Client: The target is copper resistance protein CopC from Pseudomonadota, possibly just one domain of it, and the binder is a 93-residue minibinder.

Target sequence: MSKIRFLTAVAFVLATSATSVHAHDDAYLDTQQAPHGGQLRMAGAYHLELVVDKSTPQAADKPVVVYVTDHAGQKISTEGATGNATILAAKGKASVALVPDGDNRLKGTGRYASTADMKAIVSFTAKGQSPETARFTPLLKTKDAHSDHKMH

Starting design: NNDDDDDDDEKFEKEFIKEIKKIVKEAKKSKDERVIDNLLEQLIWYIEEFVANNPTIDKKLLREILDYLKNMPFESDTAIELKKLLEEILKKQ

Modelled complex:
Amino acid sequence: MSKIRFLTAVAFVLATSATSVHAHDDAYLDTQQAPHGGQLRMAGAYHLELVVDKSTPQAADKPVVVYVTDHAGQKISTEGATGNATILAAKGKASVALVPDGDNRLKGTGRYASTADMKAIVSFTAKGQSPETARFTPLLKTKDAHSDHKMH
Amino acid sequence: NNDDDDDDDEKFEKEFIKEIKKIVKEAKKSKDERVIDNLLEQLIWYIEEFVANNPTIDKKLLREILDYLKNMPFESDTAIELKKLLEEILKKQ
Repeated sequence: MSKIRFLTAVAFVLATSATSVHAHDDAYLDTQQAPHGGQLRMAGAYHLELVVDKSTPQAADKPVVVYVTDHAGQKISTEGATGNATILAAKGKASVALVPDGDNRLKGTGRYASTADMKAIVSFTAKGQSPETARFTPLLKTKDAHSDHKMH
Repeated sequence: NNDDDDDDDEKFEKEFIKEIKKIVKEAKKSKDERVIDNLLEQLIWYIEEFVANNPTIDKKLLREILDYLKNMPFESDTAIELKKLLEEILKKQ
């Protein structure tokens, strides 16, 4: 496991004035319950929720779903939008085109493995706007209980 | 090659380096700060994943990326995050 916790702790100490607001917002989003059981991330003016399959760990053709809301959690229509999910897992890379799937949803299908350490990079381009990107670790467990109390 | 697992690991590493270089090249070509930022966001994950799987990586490429970031005409939160990441990696103890 990489030292993500160390990087977070170092960012708290080193970033007294020019902090990355992006990292703080994502930590806050991890405390929230995602409406569709996925992972929430900040991407520009949006919150993106990424849902990947976890029932089939092996590489197989599986869905990738992204839901789009504003920072207040209100749905944003994906009509006319485009997206892409790049999945990094099992020494491989999968690029999955995401197309509007009604409401605030984008969907695609791609061949990927579902491992605990998988990473995904999602880009989302609302109609007539610049692309926004977010980084996801959709199957990495968000641990609060024992990681705070290592003495236990 | 059908029996050399080492070839698969070497092929994966070469593909990752290729993607990192491609992203940097695209960022250098763009004049749109938003497009550049989105490319840098992608680059953070590629670098983190690459370094995590290759603890004895040749750091020349990472130094070149850091130099590019230091000479960029604008500074964003993403660029700051990436610079800090690279500085930590290159600091090595």

How does this design sit on the target?

Consultant: The structures and binding outcomes discussed here are all computed, not measured. The binder's second helix lies against the target's strands. Its Gln42, Trp45 and Tyr46 gather around target Ile121, with Tyr46 also reaching Leu88. Salt bridges surround this patch: binder Glu19 pairs with target Lys93, Arg34 with Glu132, Glu49 with Lys119, and both Glu41 and Glu81 with Arg135. From the first helix, Phe12 rests on target Lys91.

Client: The first trial is Phe16Leu/Glu41Asn. Phe16, in the first helix, has no steady target contact, while Glu41, in the second, touches target Thr133 and pairs with Arg135. What happens?

Consultant: Predicted affinity rises sharply, and this becomes the best design so far. The pose shifts, Asn41 hydrogen-bonds to target Arg135, including through the backbone, and Leu16 grazes Leu88. Binder Phe12 also reaches target Gly92, and Trp45 hydrogen-bonds to the backbone of target Phe136. The smaller side chains may let the helices settle better, but neither mutation can be credited alone.

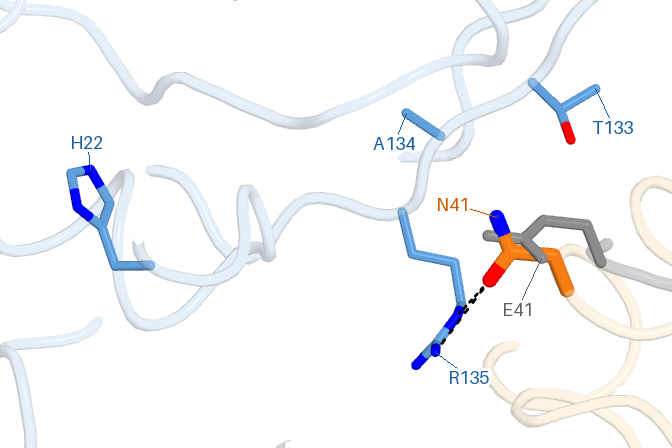
Glu41Asn near target Thr133, Ala134 and Arg135, with the old side chain gray, the new one orange and the target's residues blue. The close-ups each come from a single predicted structure, whose polar contacts are dashed; a bond that most other predictions lack is treated as absent in the text.

Client: With both carried forward, what about Glu88Leu? Binder Glu88 is in the fourth helix and makes no lasting contact.

Consultant: Predicted affinity is about the same, so the mutation is not kept. Leucine makes no lasting contact either, which probably leaves its hydrophobic surface nothing to bury against on the target.

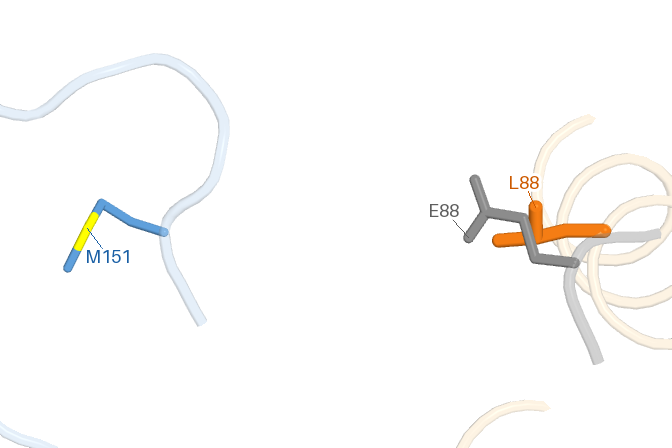
Glu88Leu, shown with target Met151.

Client: Asn41Pro replaces the asparagine that hydrogen-bonds to target Arg135. How does it fare?

Consultant: Predicted binding hardly changes, and Asn41 stays. Proline sits against target Thr133 and Arg135 without those hydrogen bonds, and Trp45 loses its bond to target Phe136. Meanwhile binder Tyr46 reaches target Thr86, and Glu48 pairs with Lys119. Either these gains compensate or the lost bonds contribute little.

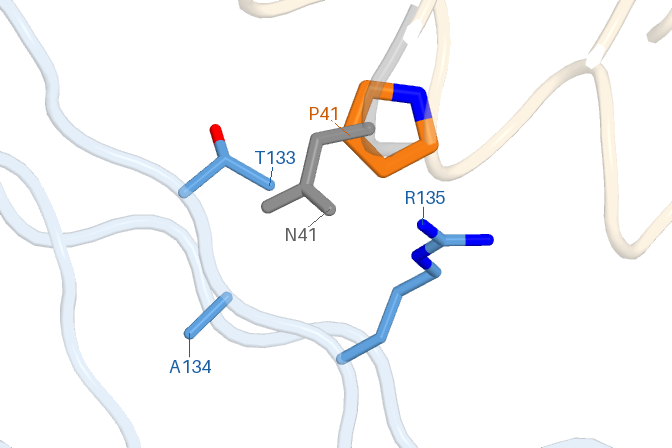
Asn41Pro beside target Thr133, Ala134 and Arg135.

Client: What about Glu49Lys/Lys92Ala? Glu49, in the second helix, touches target Leu88 and pairs with Lys119. Binder Lys92, in the fourth, has no steady contact.

Consultant: The pair is predicted to bind worse and is dropped. Lys49 still touches target Leu88, and forms a salt bridge with Asp117 and a hydrogen bond to its backbone, while binder Glu48 takes over target Lys119. These plausible contacts do not explain the decline, which could come from either mutation.

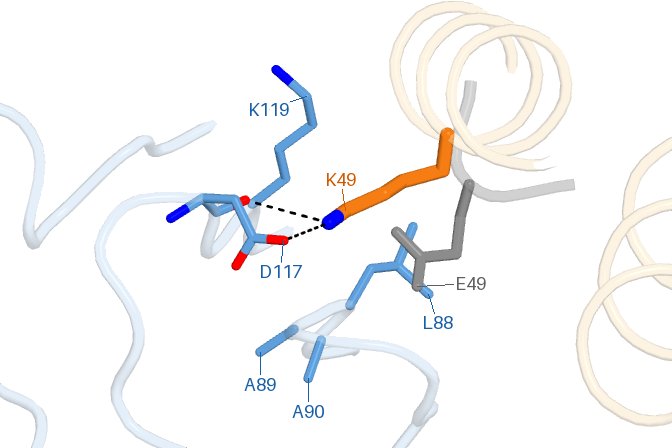
Glu49Lys among target Leu88, Asp117 and Lys119.

Client: Phe12Met changes the first-helix ring that lies against target Lys91 and Gly92. What follows?

Consultant: Predicted affinity falls, so Phe12 stays. Methionine finds no steady contact, the pose shifts, and Trp45 loses its hydrogen bond to target Phe136. A flat, rigid ring probably rests on this stretch of the target better than a flexible chain does.

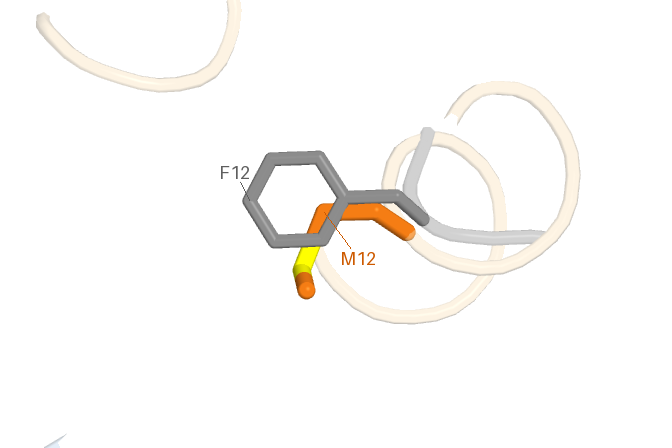
Phe12Met, with the old binder laid onto the new pose and no target residue close enough to draw.

Client: And Gln42Ala/Glu49Lys? Both are in the second helix, where Gln42 touches target Ile121 and Glu49 meets Leu88 and Lys119.

Consultant: Predicted affinity is level with the best design so far, and neither is kept. In a shifted pose, Ala42 still touches target Ile121, Lys49 pairs with Asp117, and Glu48 with Lys119. Binder Asp77 also meets target His22. Lysine at 49 can evidently be tolerated, but its companion mutation differs between the two trials, so its own effect remains unclear.

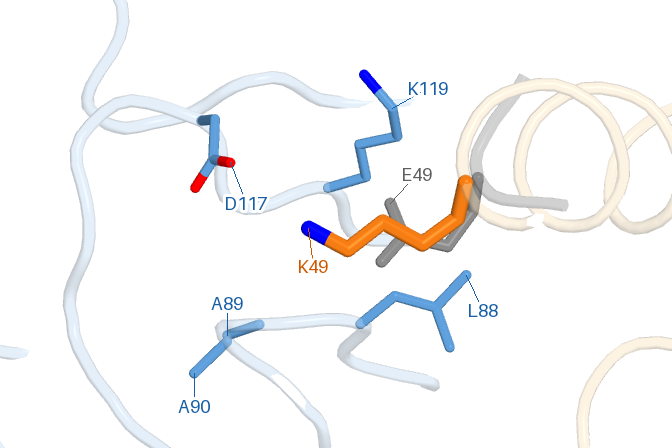
Glu49Lys with target Leu88, Ala89, Asp117 and Lys119.

Client: Tyr46Trp enlarges a second-helix ring that contacts target Leu88 and Ile121. What does that do?

Consultant: It is predicted to diminish binding, and Tyr46 remains. Tryptophan touches target Thr86 and Leu88 but leaves Ile121, and neighboring Trp45 loses its bond to target Phe136. The larger ring may fit this part of the strands less well.

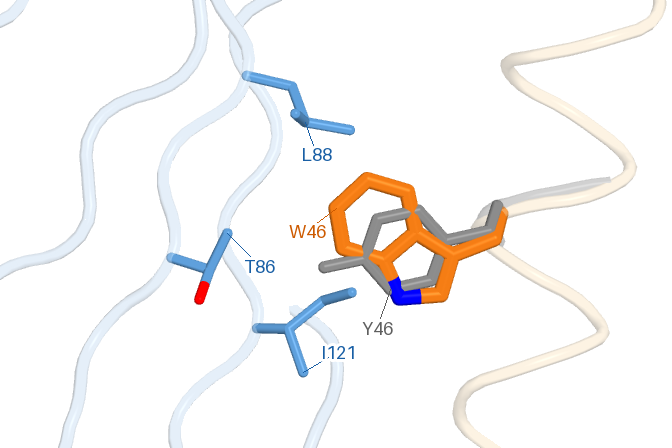
Tyr46Trp near target Thr86, Leu88 and Ile121, with the old binder laid onto the new pose.

Client: How about Ile89Phe, at a fourth-helix position with no steady target contact?

Consultant: Predicted binding is essentially unchanged, so Ile89 stays. Phenylalanine does not engage the target either. As at binder position 88, the side chain seems poorly placed to contribute.

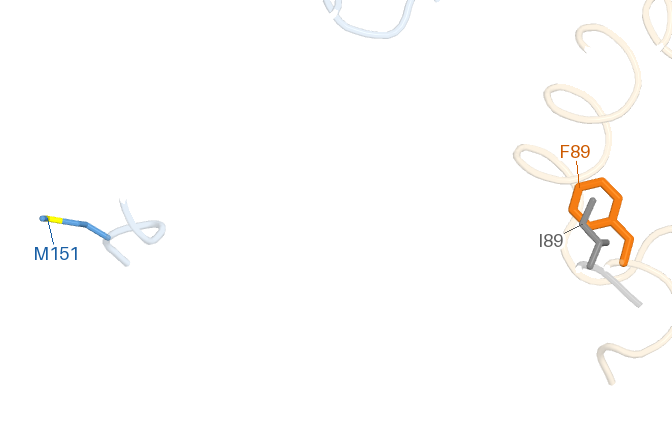
Ile89Phe, shown with target Met151.

Client: Next is Glu15Asp/Arg34Ala. In the best design so far, first-helix Glu15 forms a salt bridge with target Lys93, and second-helix Arg34 forms one with Glu132. What is the result?

Consultant: Predicted affinity is lower, and both are set aside. Neither new residue holds a contact, the pose shifts, and Trp45 again loses its bond to target Phe136. Aspartate may be too short to reach, and alanine has no charge to pair, but this trial cannot say which loss matters.

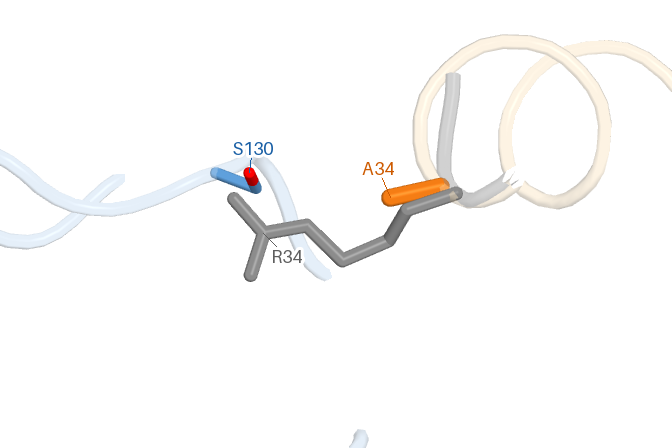
Arg34Ala near target Ser130, with the old binder laid onto the new pose.

Client: What of Trp45Phe? This second-helix tryptophan touches target Lys119, Ile121, Arg135, Phe136 and Thr137, and hydrogen-bonds to the Phe136 backbone.

Consultant: It is predicted to boost binding greatly and joins the best design so far. Phe45 keeps target Lys119 and Ile121 but trades the others for Thr86, Leu88 and Ala120, with a backbone hydrogen bond to Lys119. Binder Leu16 now settles against target Leu88 too. The smaller ring probably nestles better into the hydrophobic patch around Leu88 and Ile121, outweighing the bond it gives up.

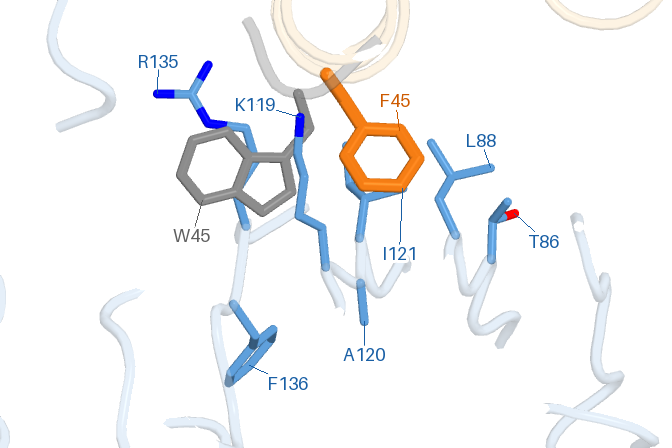
Trp45Phe among target Thr86, Leu88, Lys119, Ala120, Ile121, Arg135 and Phe136.

Client: On that design, Glu15Arg reverses the charge of a residue paired with target Lys93. How does it compare?

Consultant: Predicted affinity holds about steady, and Glu15 is retained. Arginine only brushes target Lys91, and binder Glu19 no longer lies against Lys93. The Glu15 salt bridge therefore looks dispensable. That hints at Arg34Ala as the costly half of Glu15Asp/Arg34Ala, although both the substitution and the surrounding design differ.

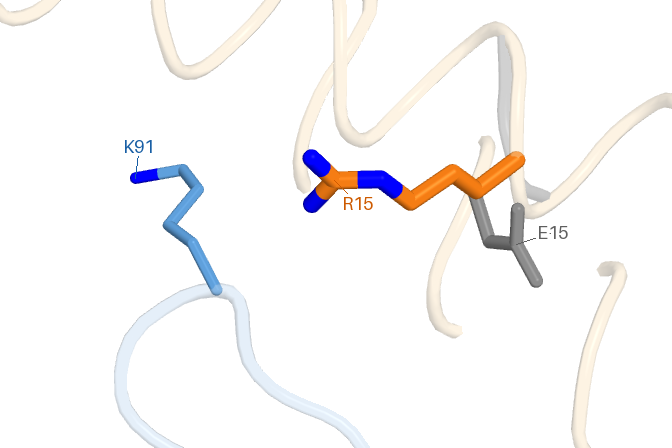
Glu15Arg near target Lys91, with the old binder laid onto the new pose.

Client: And Tyr46Ala/Glu48Asn, in the second helix? Tyr46 now rests on target Leu88 and Lys93, while Glu48 just grazes Lys119.

Consultant: Predicted affinity falls steeply, and the pair is dropped. Neither new residue keeps a steady contact. Binder Phe12 and Leu16 also lose target Leu88, and Glu15 loses its salt bridge to Lys93. Removing the ring is the likelier cause, since it may support the whole cluster around Leu88, but Glu48Asn cannot be excluded.

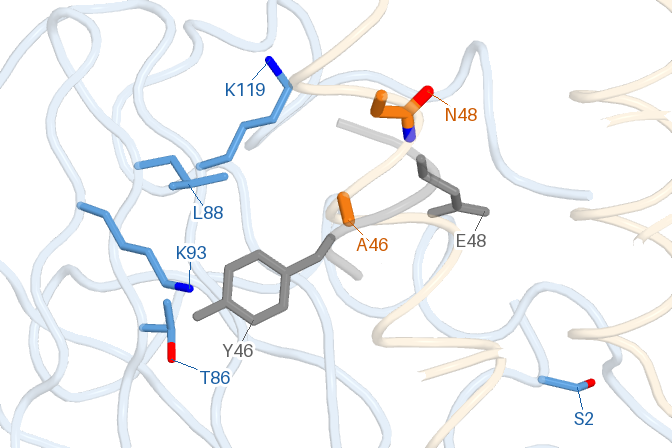
Tyr46Ala/Glu48Asn with target Thr86, Leu88, Lys93 and Lys119.

Client: What happens with Phe12His/Phe45Val? Phe12 touches target Leu88, Lys91 and Gly92, and Phe45 covers Thr86, Leu88, Lys119, Ala120 and Ile121.

Consultant: This variant is predicted to bind worse, so both phenylalanines stay. In a shifted pose, His12 touches only target Lys91, hydrogen-bonding to its backbone, and Val45 meets Lys119, Ile121 and Arg135. Both positions lose target Leu88, as does binder Leu16. Uncovering that leucine plausibly explains the decline, though the two mutations' shares are unknown.

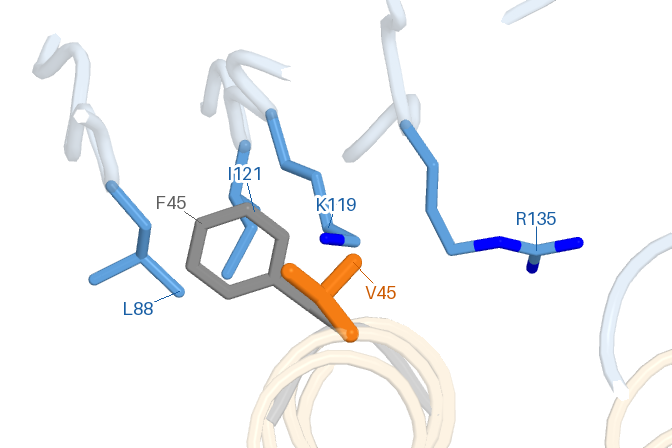
Phe45Val near target Leu88, Lys119, Ile121 and Arg135, with the old binder laid onto the new pose.

Client: Glu49Tyr replaces the glutamate that touches target Leu88 and pairs with Lys119. What is the outcome?

Consultant: Predicted affinity is higher, making this the best design so far. Tyr49 lies against target Leu88, Ala89, Asp117 and Lys119, and hydrogen-bonds to Asp117 and the Lys91 backbone. Binder Tyr46 gains a hydrogen bond to target Lys93. Tyrosine probably suits this border because its ring extends the hydrophobic cover while its hydroxyl can meet polar groups in the loops.

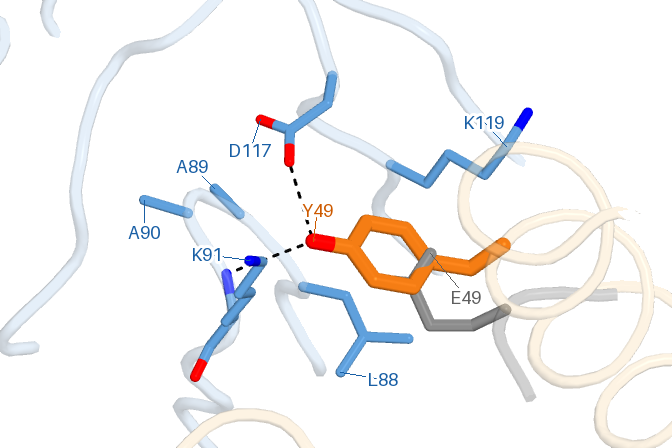
Glu49Tyr among target Leu88, Ala89, Lys91, Asp117 and Lys119.

Client: With Tyr49 in place, what about Tyr46Phe/Asn53Glu? Tyr46 touches target Leu88 and hydrogen-bonds to Lys93, and Asn53, further along the second helix, skims Asp117.

Consultant: Together they are predicted to diminish binding, and neither is kept. The pose shifts, and Phe46 touches target Leu88 and Lys93 without the hydrogen bond. Glu53 meets target Lys91 but brings its negative charge close to Asp117. The missing hydroxyl, the repulsion or both could be responsible.

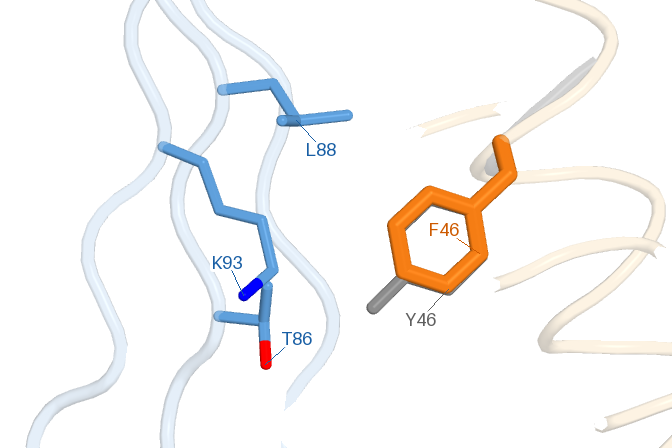
Tyr46Phe near target Thr86, Leu88 and Lys93, with the old binder laid onto the new pose.

Client: Which design is best overall?

Consultant: The one carrying Phe16Leu/Glu41Asn/Trp45Phe/Glu49Tyr. It is predicted to bind far better than the starting design, and its interface is modelled with confidence.

Final design: NNDDDDDDDEKFEKELIKEIKKIVKEAKKSKDERVIDNLLNQLIFYIEYFVANNPTIDKKLLREILDYLKNMPFESDTAIELKKLLEEILKKQ

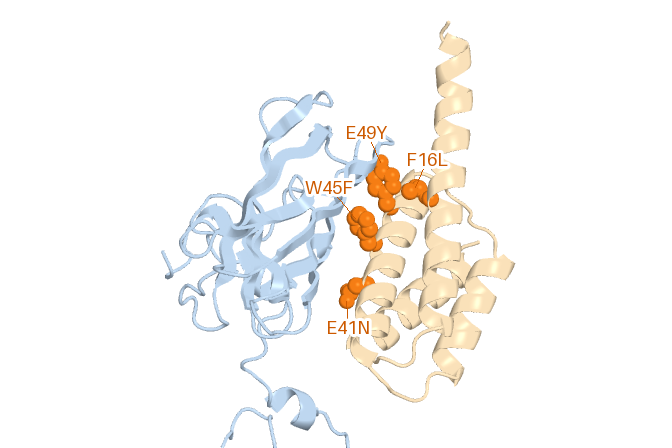
The whole final complex, with the target pale blue, the binder pale orange and the side chains that differ from the start as orange spheres.

Client: So what does this target want from a binder?

Consultant: The predictions favor well-fitted hydrophobic cover over target Leu88 and Ile121. Phenylalanine at binder position 45 spans both, and tyrosine at 49 extends the cover and adds hydrogen bonds. Each is supported by a single-mutation trial. Phe12, Leu16 and Tyr46 complete the cluster around Leu88.

Polar side chains line the rim. Binder Asp9 pairs with target Lys91, Glu19 with Lys93, and Glu81 with Arg135, against which binder Ile44 also rests. Arg34 hydrogen-bonds to target Ser130, and Asn41 to Thr133 and Arg135, although proline at 41 fares about as well.

The predictions disfavor tryptophan at 45 or 46 and methionine at 12. With less certainty, because the mutations come in pairs, they also argue against small residues at 45 or 46, removing Arg34, and placing an acid at 53 near target Asp117. Hydrophobic substitutions at binder positions 88 and 89, which have no steady target contact, bring no predicted gain.